The target is a pyridoxamine 5'-phosphate oxidase from Pseudomonadota: MSMPQMVTAPSPPDRPPPDRPLLDQARVAFLLGPVSISLASHDAAGVPSLARAFGCRVAADRREVVVLVPTRTAESLLCDLAAGAPIAVVFSRPKTHETLQLKAPAARLGPLGPTDPQHMRASGNALAAELIALGYSAAFSHALVAPSKEDAVAVAFLPTLLFDQTPGPRAGRRLEPGP

The starting design is a 73-residue minibinder: MAGIYSPLTVEMPYGEDIPPQAVREALRSVRKALKEAPDDPEAEENGVRFLSSAFPDMPEEEVRRRVKEVKGE

Folding the sequences together gives this model.
């Protein structure tokens, strides 16, 4: 036999998509709310790459997530994703520090849809309003969260893992699909 | 709450340490805000507050040094 049977039990395969969506309606509302969005991947040598996104959409069946990523500051991250590397995406609400992390074994890159620039502006405005309510000045808040006027790409993925990363003793716990 | 779990530490190649890239991306955001709000007398202190919130284990002196560096001072 050209490939002898494994002498040890095989590792479990990569996680398939769950039967139920990981994102129930409350989790979708959180992702679409006033949250900061960060992406991470890595190259074949394990060197991490990071980028920020500004805006999110979730498919009607709640299985696909798209985050909107300005390209100028994301070259390494986008290169790693294009090479087929896995993706982690973190959504954190400044007011509460509530944090959700989604992971997927791959992501697809594509052009922005026709309403995506509007989604990016709406996301930035909501986040700036939350920062202003927390006591940051209006000028600082808008500058911090407004995406640069540059090209952006849509990064689409099908989450297979969901973690609670809210700071505290329960951070890092894997969450199950909602009922 | 104790410590901040970096959103990137779970299953990252660097284990539980915050990647240097996360700090660099946060500083890029602060630099952008300082450049785009040059007449805001609170901008530098808002930048310090933002970084301290993102990295609560970073000493305040280091946070202030990094903010001054990206401001160009």
């Amino acid at each position: 036999m050209s490939m002898p049977q494994m002498v040890t039990a095989p590792s479990p395969p990569d996680r398939p998509p769950p039967d139920r969506p990981l994102l129930d309606q409350a989790r979708v509302a959180f992702l679409l709310g006033p949250v900061s969005i960060s992406l991470a991947s890595h190259d074949a040598a394990g060197v991490p790459s990071l980028a920020r996104a500004f805006g999110c959409r979730v498919a009607a069946d709640r299985r696909e997530v798209v985050v909107l990523v300005p390209t100028r500051t994301a070259e390494s991250l986008l290169c790693d994703l294009a090479a087929g590397a896995p993706i982690a995406v973190v959504f954190s609400r400044p007011k509460t520090h509530e944090t959700l992390q989604l992971k997927a074994p791959a992501a697809r890159l594509g052009p922005l849809g026709p309403t995506d620039p509007q989604h990016m502006r709406a996301s930035g405005n909501a986040l700036a309003a939350e920062l202003i309510a927390l006591g940051y000045s209006a000028a600082f808040s808008h500058a911090l969260v407004a995406p640069s006027k540059e090209d952006a790409v849509a990064v689409a993925f099908l989450p297979t893992l969901l973690f609670d990363q809210t700071p505290g003793p329960r951070a890092g716990r894997r969450l199950e699909p909602g009922p | 709450m104790a410590g901040i779990y970096s959103p990137l530490t779970v299953e990252m190649p660097y284990g539980e340490d915050i990647p240097p890239q996360a700090v660099r991306e946060a500083l890029r955001s602060v630099r952008k805000a300082l450049k785009e709000a040059p007449d805001d007398p609170e901008a530098e202190e808002n930048g310090v507050r933002f970084l301290s919130s993102a990295f609560p284990d970073m000493p305040e002196e280091e946070v202030r040094r990094r903010v001054k560096e990206v401001k160009g001072e």

The site has a helical side and a strand side. On the first, the binder's two helices and the loop between them meet target F140, A143 and L144, along with the nearby Y136 and S137. On the second, the binder's N-terminal loop and the start of helix 1 reach target A40, P48 and L50.

Every structure here is a model, and every verdict on binding comes from a computed assessment of the interface, not a measurement. All mutations are in the binder, and each round builds on, and is compared with, the best design so far.

## Round 1

The mutations are E to Q at position 36, G to L at position 47 and R to H at position 49. Computed binding goes down sharply. The variant cannot be placed reliably on the target, so only the old contacts offer clues. In helix 2, binder G47 lies beside target F140, where leucine may not fit, and R49 hydrogen-bonds to the backbone of target L134. No single mutation can be blamed.

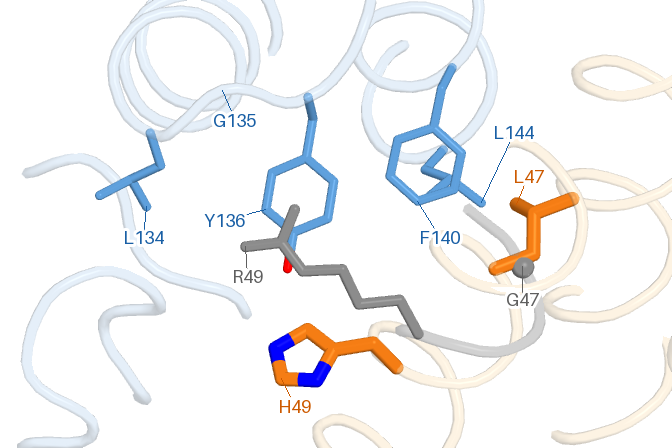
R49H and G47L near target L134, Y136 and F140, with old side chains gray, new ones orange and target residues blue. The close-ups each come from a single predicted structure, whose polar contacts are dashed; the text goes by what most predictions agree on, which may be fewer bonds.

## Round 2

Next come Q to R at position 21, A to M at position 43 and F to Q at position 50. The variant ranks far worse, with no trustworthy pose. Binder Q21 rests on target P48 and L50, A43 is near target F140, and F50 lies against target L144. Giving up that last hydrophobic contact is one plausible cost.

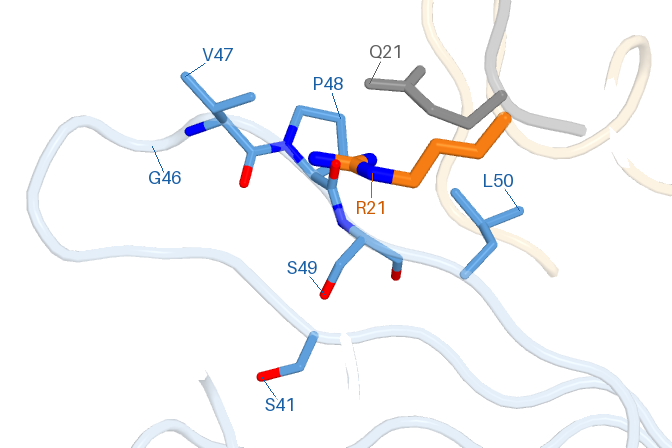
Q21R, overlaid on the earlier pose, near target P48 and L50.

## Round 3

Changing V to A at position 10, E to A at position 11 and R to Q at position 49 leaves computed binding about level, so the starting design stays. The binder shifts, and its A10 forms a backbone hydrogen bond with target Q101. Binder Q49 still touches target Y136 but loses the bond to L134. Gains and losses may cancel.

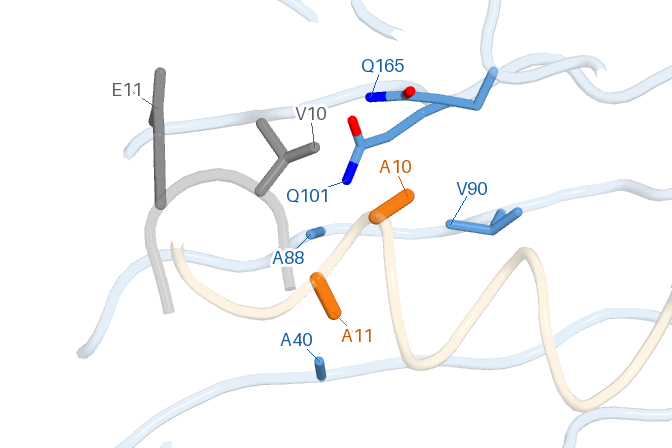
V10A and E11A near target A88, Q101 and Q165, with the old binder overlaid on the new pose.

## Round 4

A single mutation, N to S at position 46, is predicted to strengthen binding. In helix 2, the asparagine lies against target Y136 and F140 and hydrogen-bonds to both the side chain and backbone of S137. Serine keeps only the backbone bond and the F140 contact, so the smaller residue probably lets the helix sit more comfortably. S46 is carried forward.

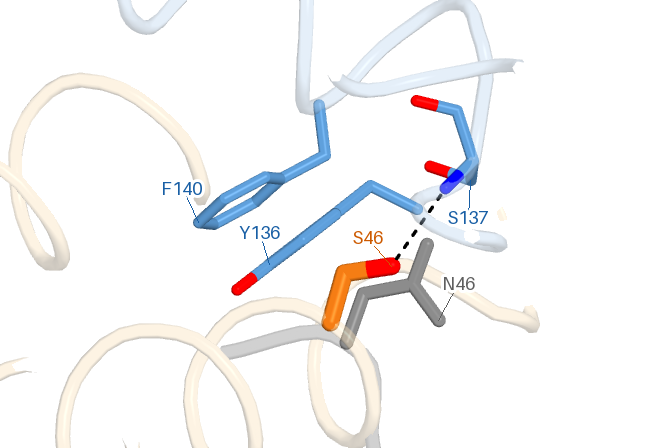
N46S beside target Y136, S137 and F140.

## Round 5

With E to Q at position 11 and S to Y at position 46, the design ranks worse. The tyrosine presses against target Y136, S137 and F140, but the bond from position 46 to the S137 backbone disappears. The binder shifts, and its F50 leaves target F140. Crowding would fit round 4, although Q11, making only faint contacts, may contribute.

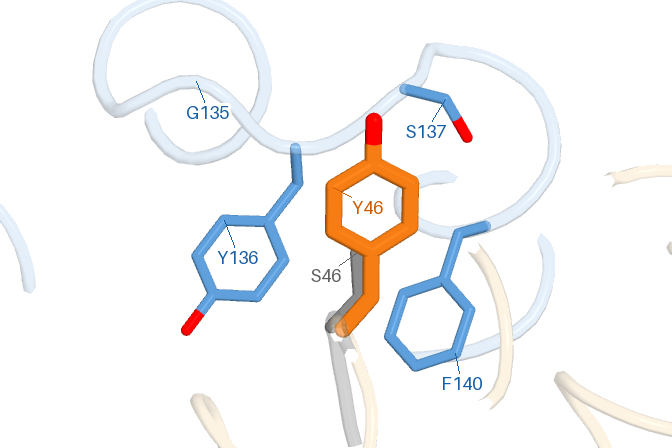
S46Y beside target Y136, S137 and F140.

## Round 6

Together, A to S at position 2, E to Q at position 36 and R to M at position 49 are expected to enhance affinity. Binder S2 only brushes target P167, and Q36 keeps the contact with target A143. M49 gives up the L134 hydrogen bond but stays against target G135 and Y136, a surface that may suit an uncharged, flexible chain. Binder T9 also gains a backbone bond to target Q101, and binder L34 reaches target F140. The credit cannot be divided, and all three mutations are kept.

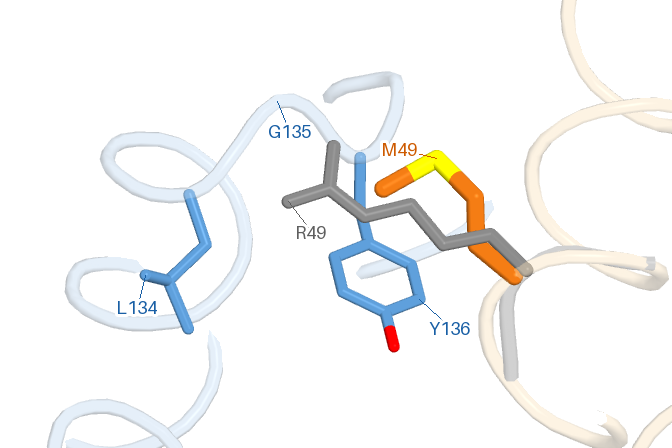
R49M beside target L134, G135 and Y136.

## Round 7

After M to Y at position 1 and A to P at position 43, computed binding goes down steeply and no dependable pose emerges. Binder M1 only grazes target H97, while A43 sits in helix 2 near target S137 and F140. Proline lacks a backbone NH and could disturb that helix, though its effect is not isolated.

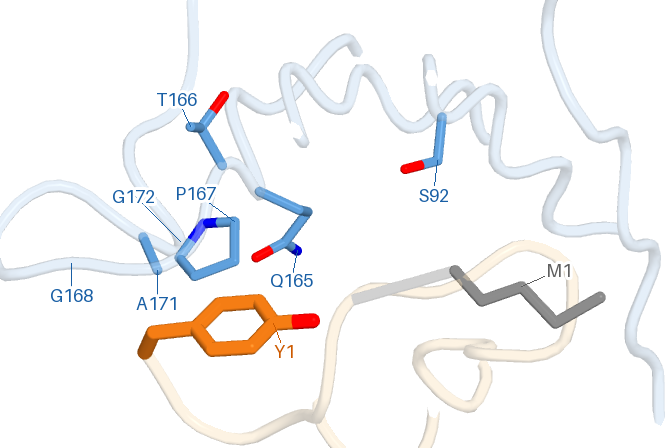
M1Y, overlaid on the earlier pose, near target S92, Q165 and P167.

## Round 8

This round combines Y to W at position 14, D to L at position 40 and E to R at position 42. It is predicted to weaken binding greatly, leaving the pose uncertain. Binder Y14 and E42 have little or no contact with the target, but D40 hydrogen-bonds to target S137. Leucine cannot do that, which makes it the likeliest suspect.

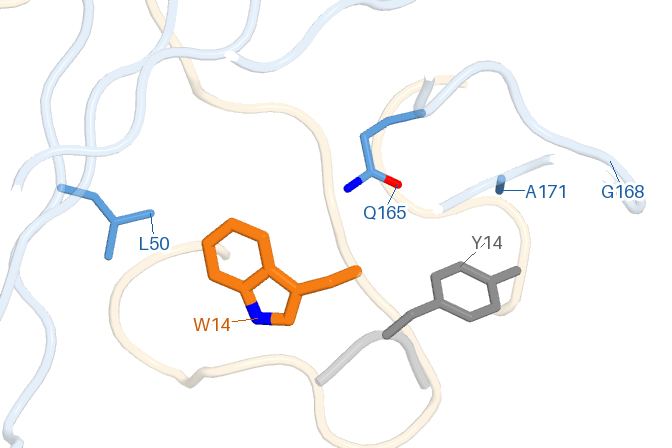
Y14W, overlaid on the earlier pose, near target L50, Q165 and A171.

## Round 9

The mutations P to F at position 7, E to Q at position 11 and E to R at position 25 are expected to reduce affinity. In helix 1, R25 trades contact with target R52 for hydrogen bonds to the backbones of target L50 and T73. Binder F7 and Q11 hardly engage the target, and binder T9 loses its bond to target Q101 as the pose shifts. New hydrogen bonds do not guarantee a better rank.

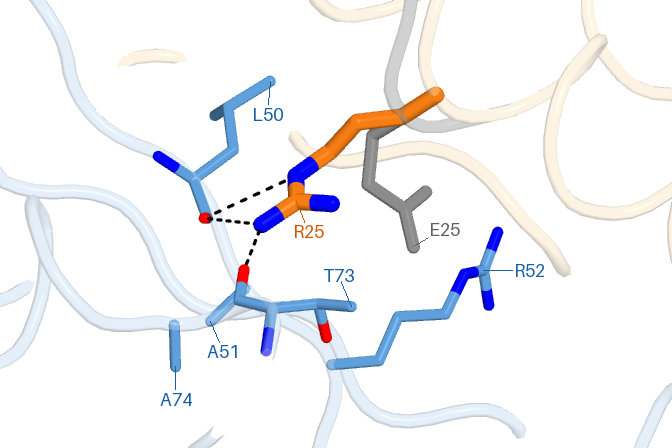
E25R near target L50, R52 and T73.

## Round 10

With V to A at position 10, E to Q at position 11 and S to K at position 29, the design ranks much worse. Binder K29 brings a positive charge close to target R52, so repulsion is a reasonable explanation. However, position 10 also leaves target A40, S41 and A88, and binder A33 comes away from target L144.

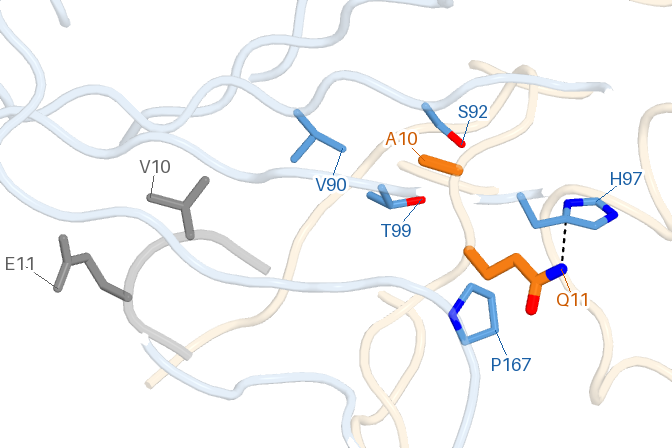
V10A and E11Q near target S92, T99 and P167, with the old binder overlaid on the new pose.

## Round 11

On its own, V to I at position 10 leaves predicted affinity essentially unchanged and is not kept. Valine lies against target A40, S41 and A88, whereas isoleucine only skims target Q101, and the bond from binder T9 to Q101 goes too. These loop contacts appear dispensable.

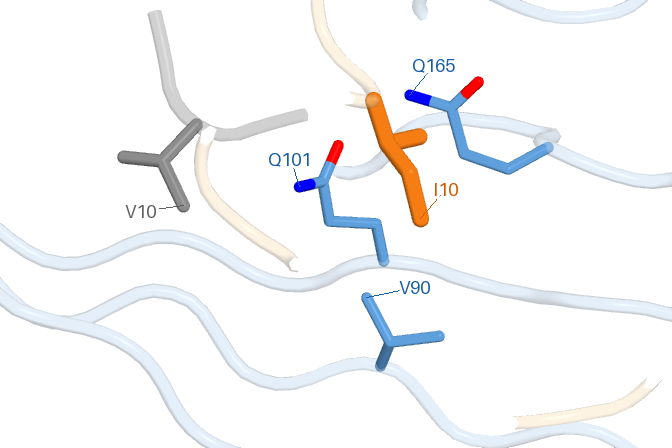
V10I near target V90, Q101 and Q165, with the old binder overlaid on the new pose.

## Round 12

Here Q to D at position 21 accompanies S to N at position 46, and computed binding goes down a long way. The binder adopts a different pose. Its D21 has no lasting contact where glutamine met target P48 and L50, and N46 bonds to the backbone of target P94 instead of S137. Round 4 already favors serine, and a short, charged aspartate may also be a poor match for the nonpolar P48 and L50.

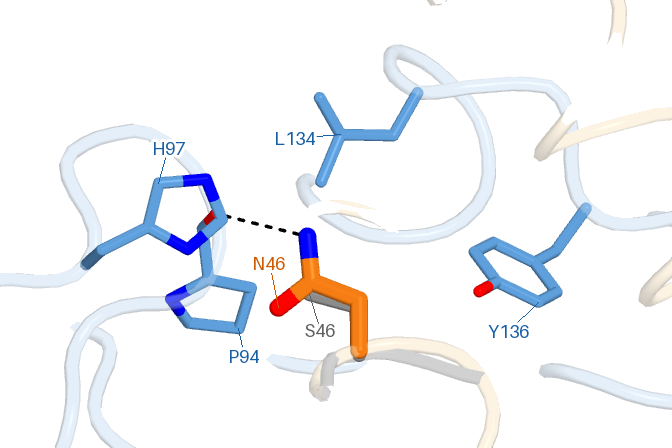
S46N near target P94, H97 and Y136, with the old binder overlaid on the new pose.

## Round 13

Introducing G to A at position 3, E to L at position 11 and F to H at position 50 is predicted to weaken binding. Binder A3 makes only passing contact, while L11 nestles among target strand residues including A40, L50 and V90. Binder H50 still meets target F140 and L144, and adds Y136. The contacts do not explain the drop, though histidine's polarity may suit this hydrophobic patch less well.

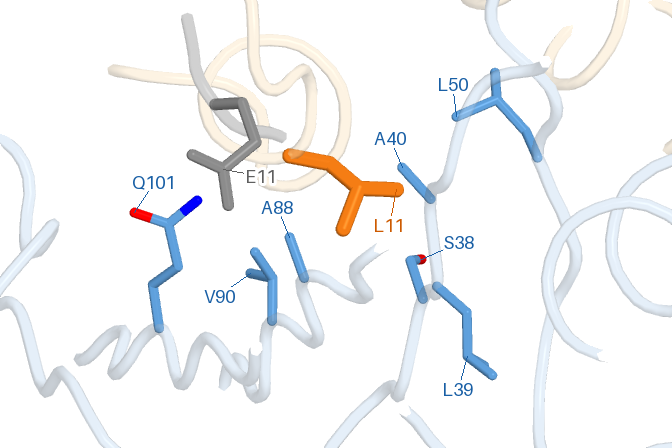
E11L near target A40, L50 and V90, with the old binder overlaid on the new pose.

## Round 14

Changing G to V at position 3 makes no real difference to computed binding, so glycine stays. Neither residue holds a stable contact with the target. The pose shifts, and binder P7 replaces V10 against target A40, again suggesting an adaptable N-terminal loop.

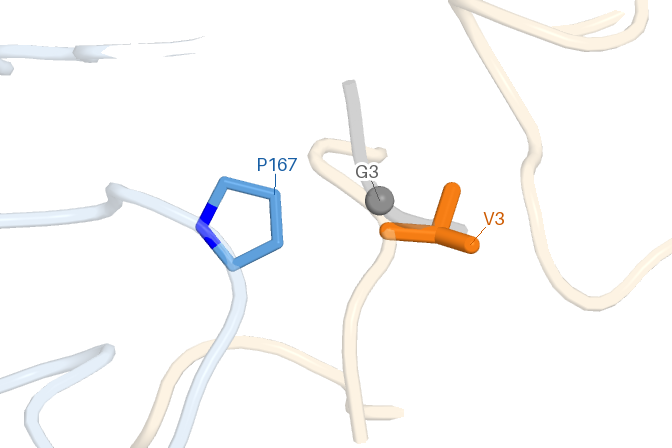
G3V near target P167.

## Round 15

The combination of V to I at position 10, Q to E at position 36 and M to R at position 49 ranks worse. Binder E36 still touches target A143, and R49 regains its bond to target L134, but binder S46 loses target Y136. Since I10 alone is neutral in round 11, the result suggests that Q36, M49 or both are helpful.

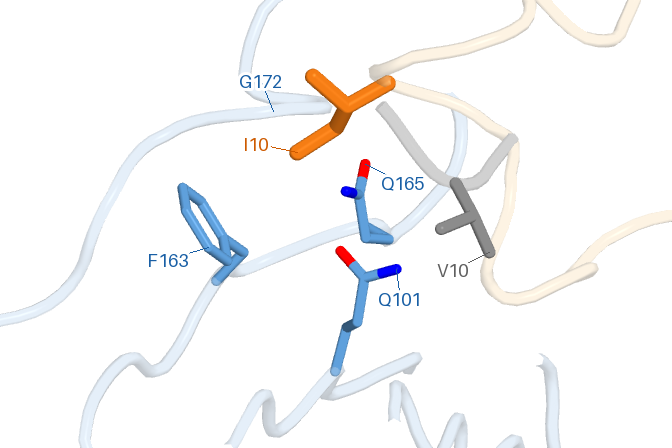
V10I near target Q101 and Q165, with the old binder overlaid on the new pose.

## Round 16

With E to G at position 11 and K to M at position 32, computed binding goes up. Binder G11 leaves target H42 and lies loosely near target A88, Q101 and K103. In helix 1, M32 gives up lysine's bond to the backbone of target A143 and only grazes target T73. The contacts offer no clear reason for the gain, and both mutations are carried forward.

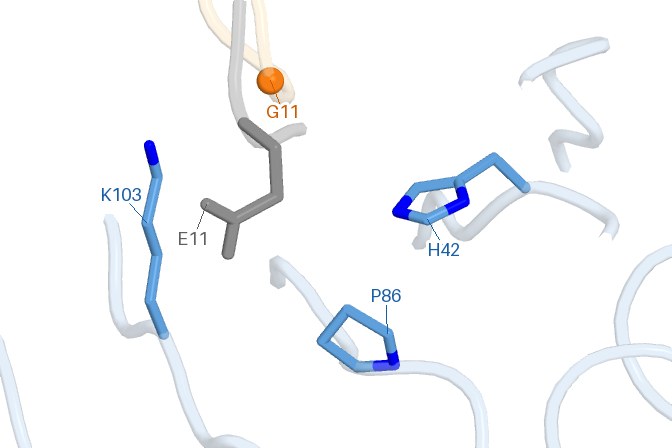
E11G near target H42, P86 and K103.

## Round 17

The lone mutation D to N at position 40 is expected to reduce affinity drastically. In the loop between the helices, aspartate hydrogen-bonds to target S137 and rests on A139. Asparagine, similar in size but neutral, loses the bond and most of that contact. Binder R28, L34 and A37 also lose their contacts with target T73, F140 and A139, respectively. The carboxylate, a stronger hydrogen-bond acceptor, probably anchors this region, consistent with round 8.

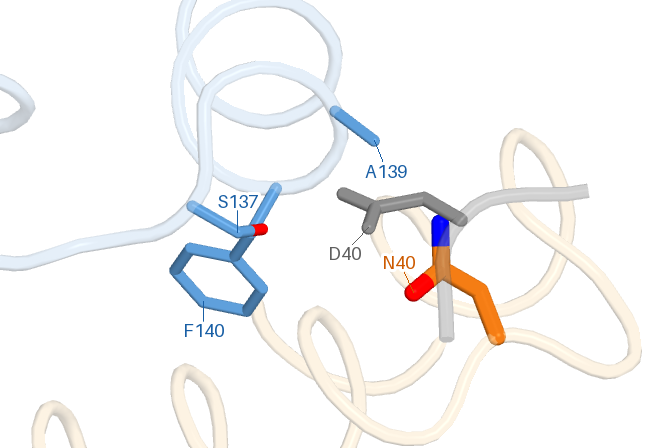
D40N beside target S137, A139 and F140.

## Round 18

Changing E to L at position 25 ranks about the same and is not adopted. Leucine keeps the contact with target R52 and adds target L50 and A51, while binder S29 gains a hydrogen bond to R52. The extra packing may simply offset the loss of a favorable negative charge.

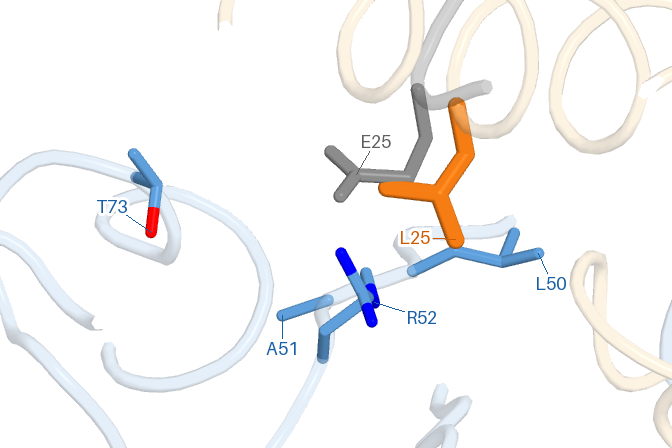
E25L beside target L50, A51 and R52.

## What the predictions favor

The best design overall comes from round 16: MSGIYSPLTVGMPYGEDIPPQAVREALRSVRMALKQAPDDPEAEESGVMFLSSAFPDMPEEEVRRRVKEVKGE

It carries S2, G11, M32, Q36, S46 and M49, ranks far better than the starting design and has a confidently modelled interface.

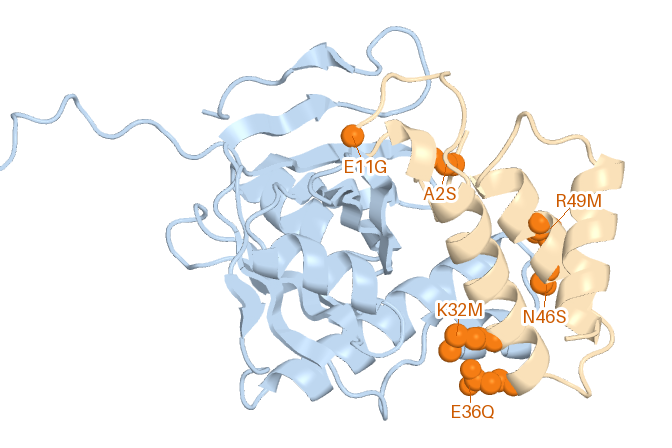
The final complex, with the target pale blue, the binder pale orange and side chains that differ from the start as orange spheres.

The predictions favor a nonpolar face, made of binder A33, L34, A37, A43 and F50, covering target A139, F140, A143 and L144. The firmest evidence concerns the residues facing target S137: aspartate at position 40 for its side chain, and a small serine at position 46 for its backbone. Uncharged Q36 and M49, against target A143 and Y136, are supported as a pair.

Further along the site, binder Q21 meets target P48, R28 bonds to the backbone of target T73, and position 25 accepts glutamate or leucine beside target R52. Positions 3 and 10 in the N-terminal loop tolerate modest changes.

Avoid losing the carboxylate at position 40 or enlarging position 46. On weaker evidence from combined mutations, also avoid positive charge near target R52, charge at position 21, polar residues at position 50, and proline or extra bulk at positions 43 and 47. More contacts alone do not reliably improve predicted binding.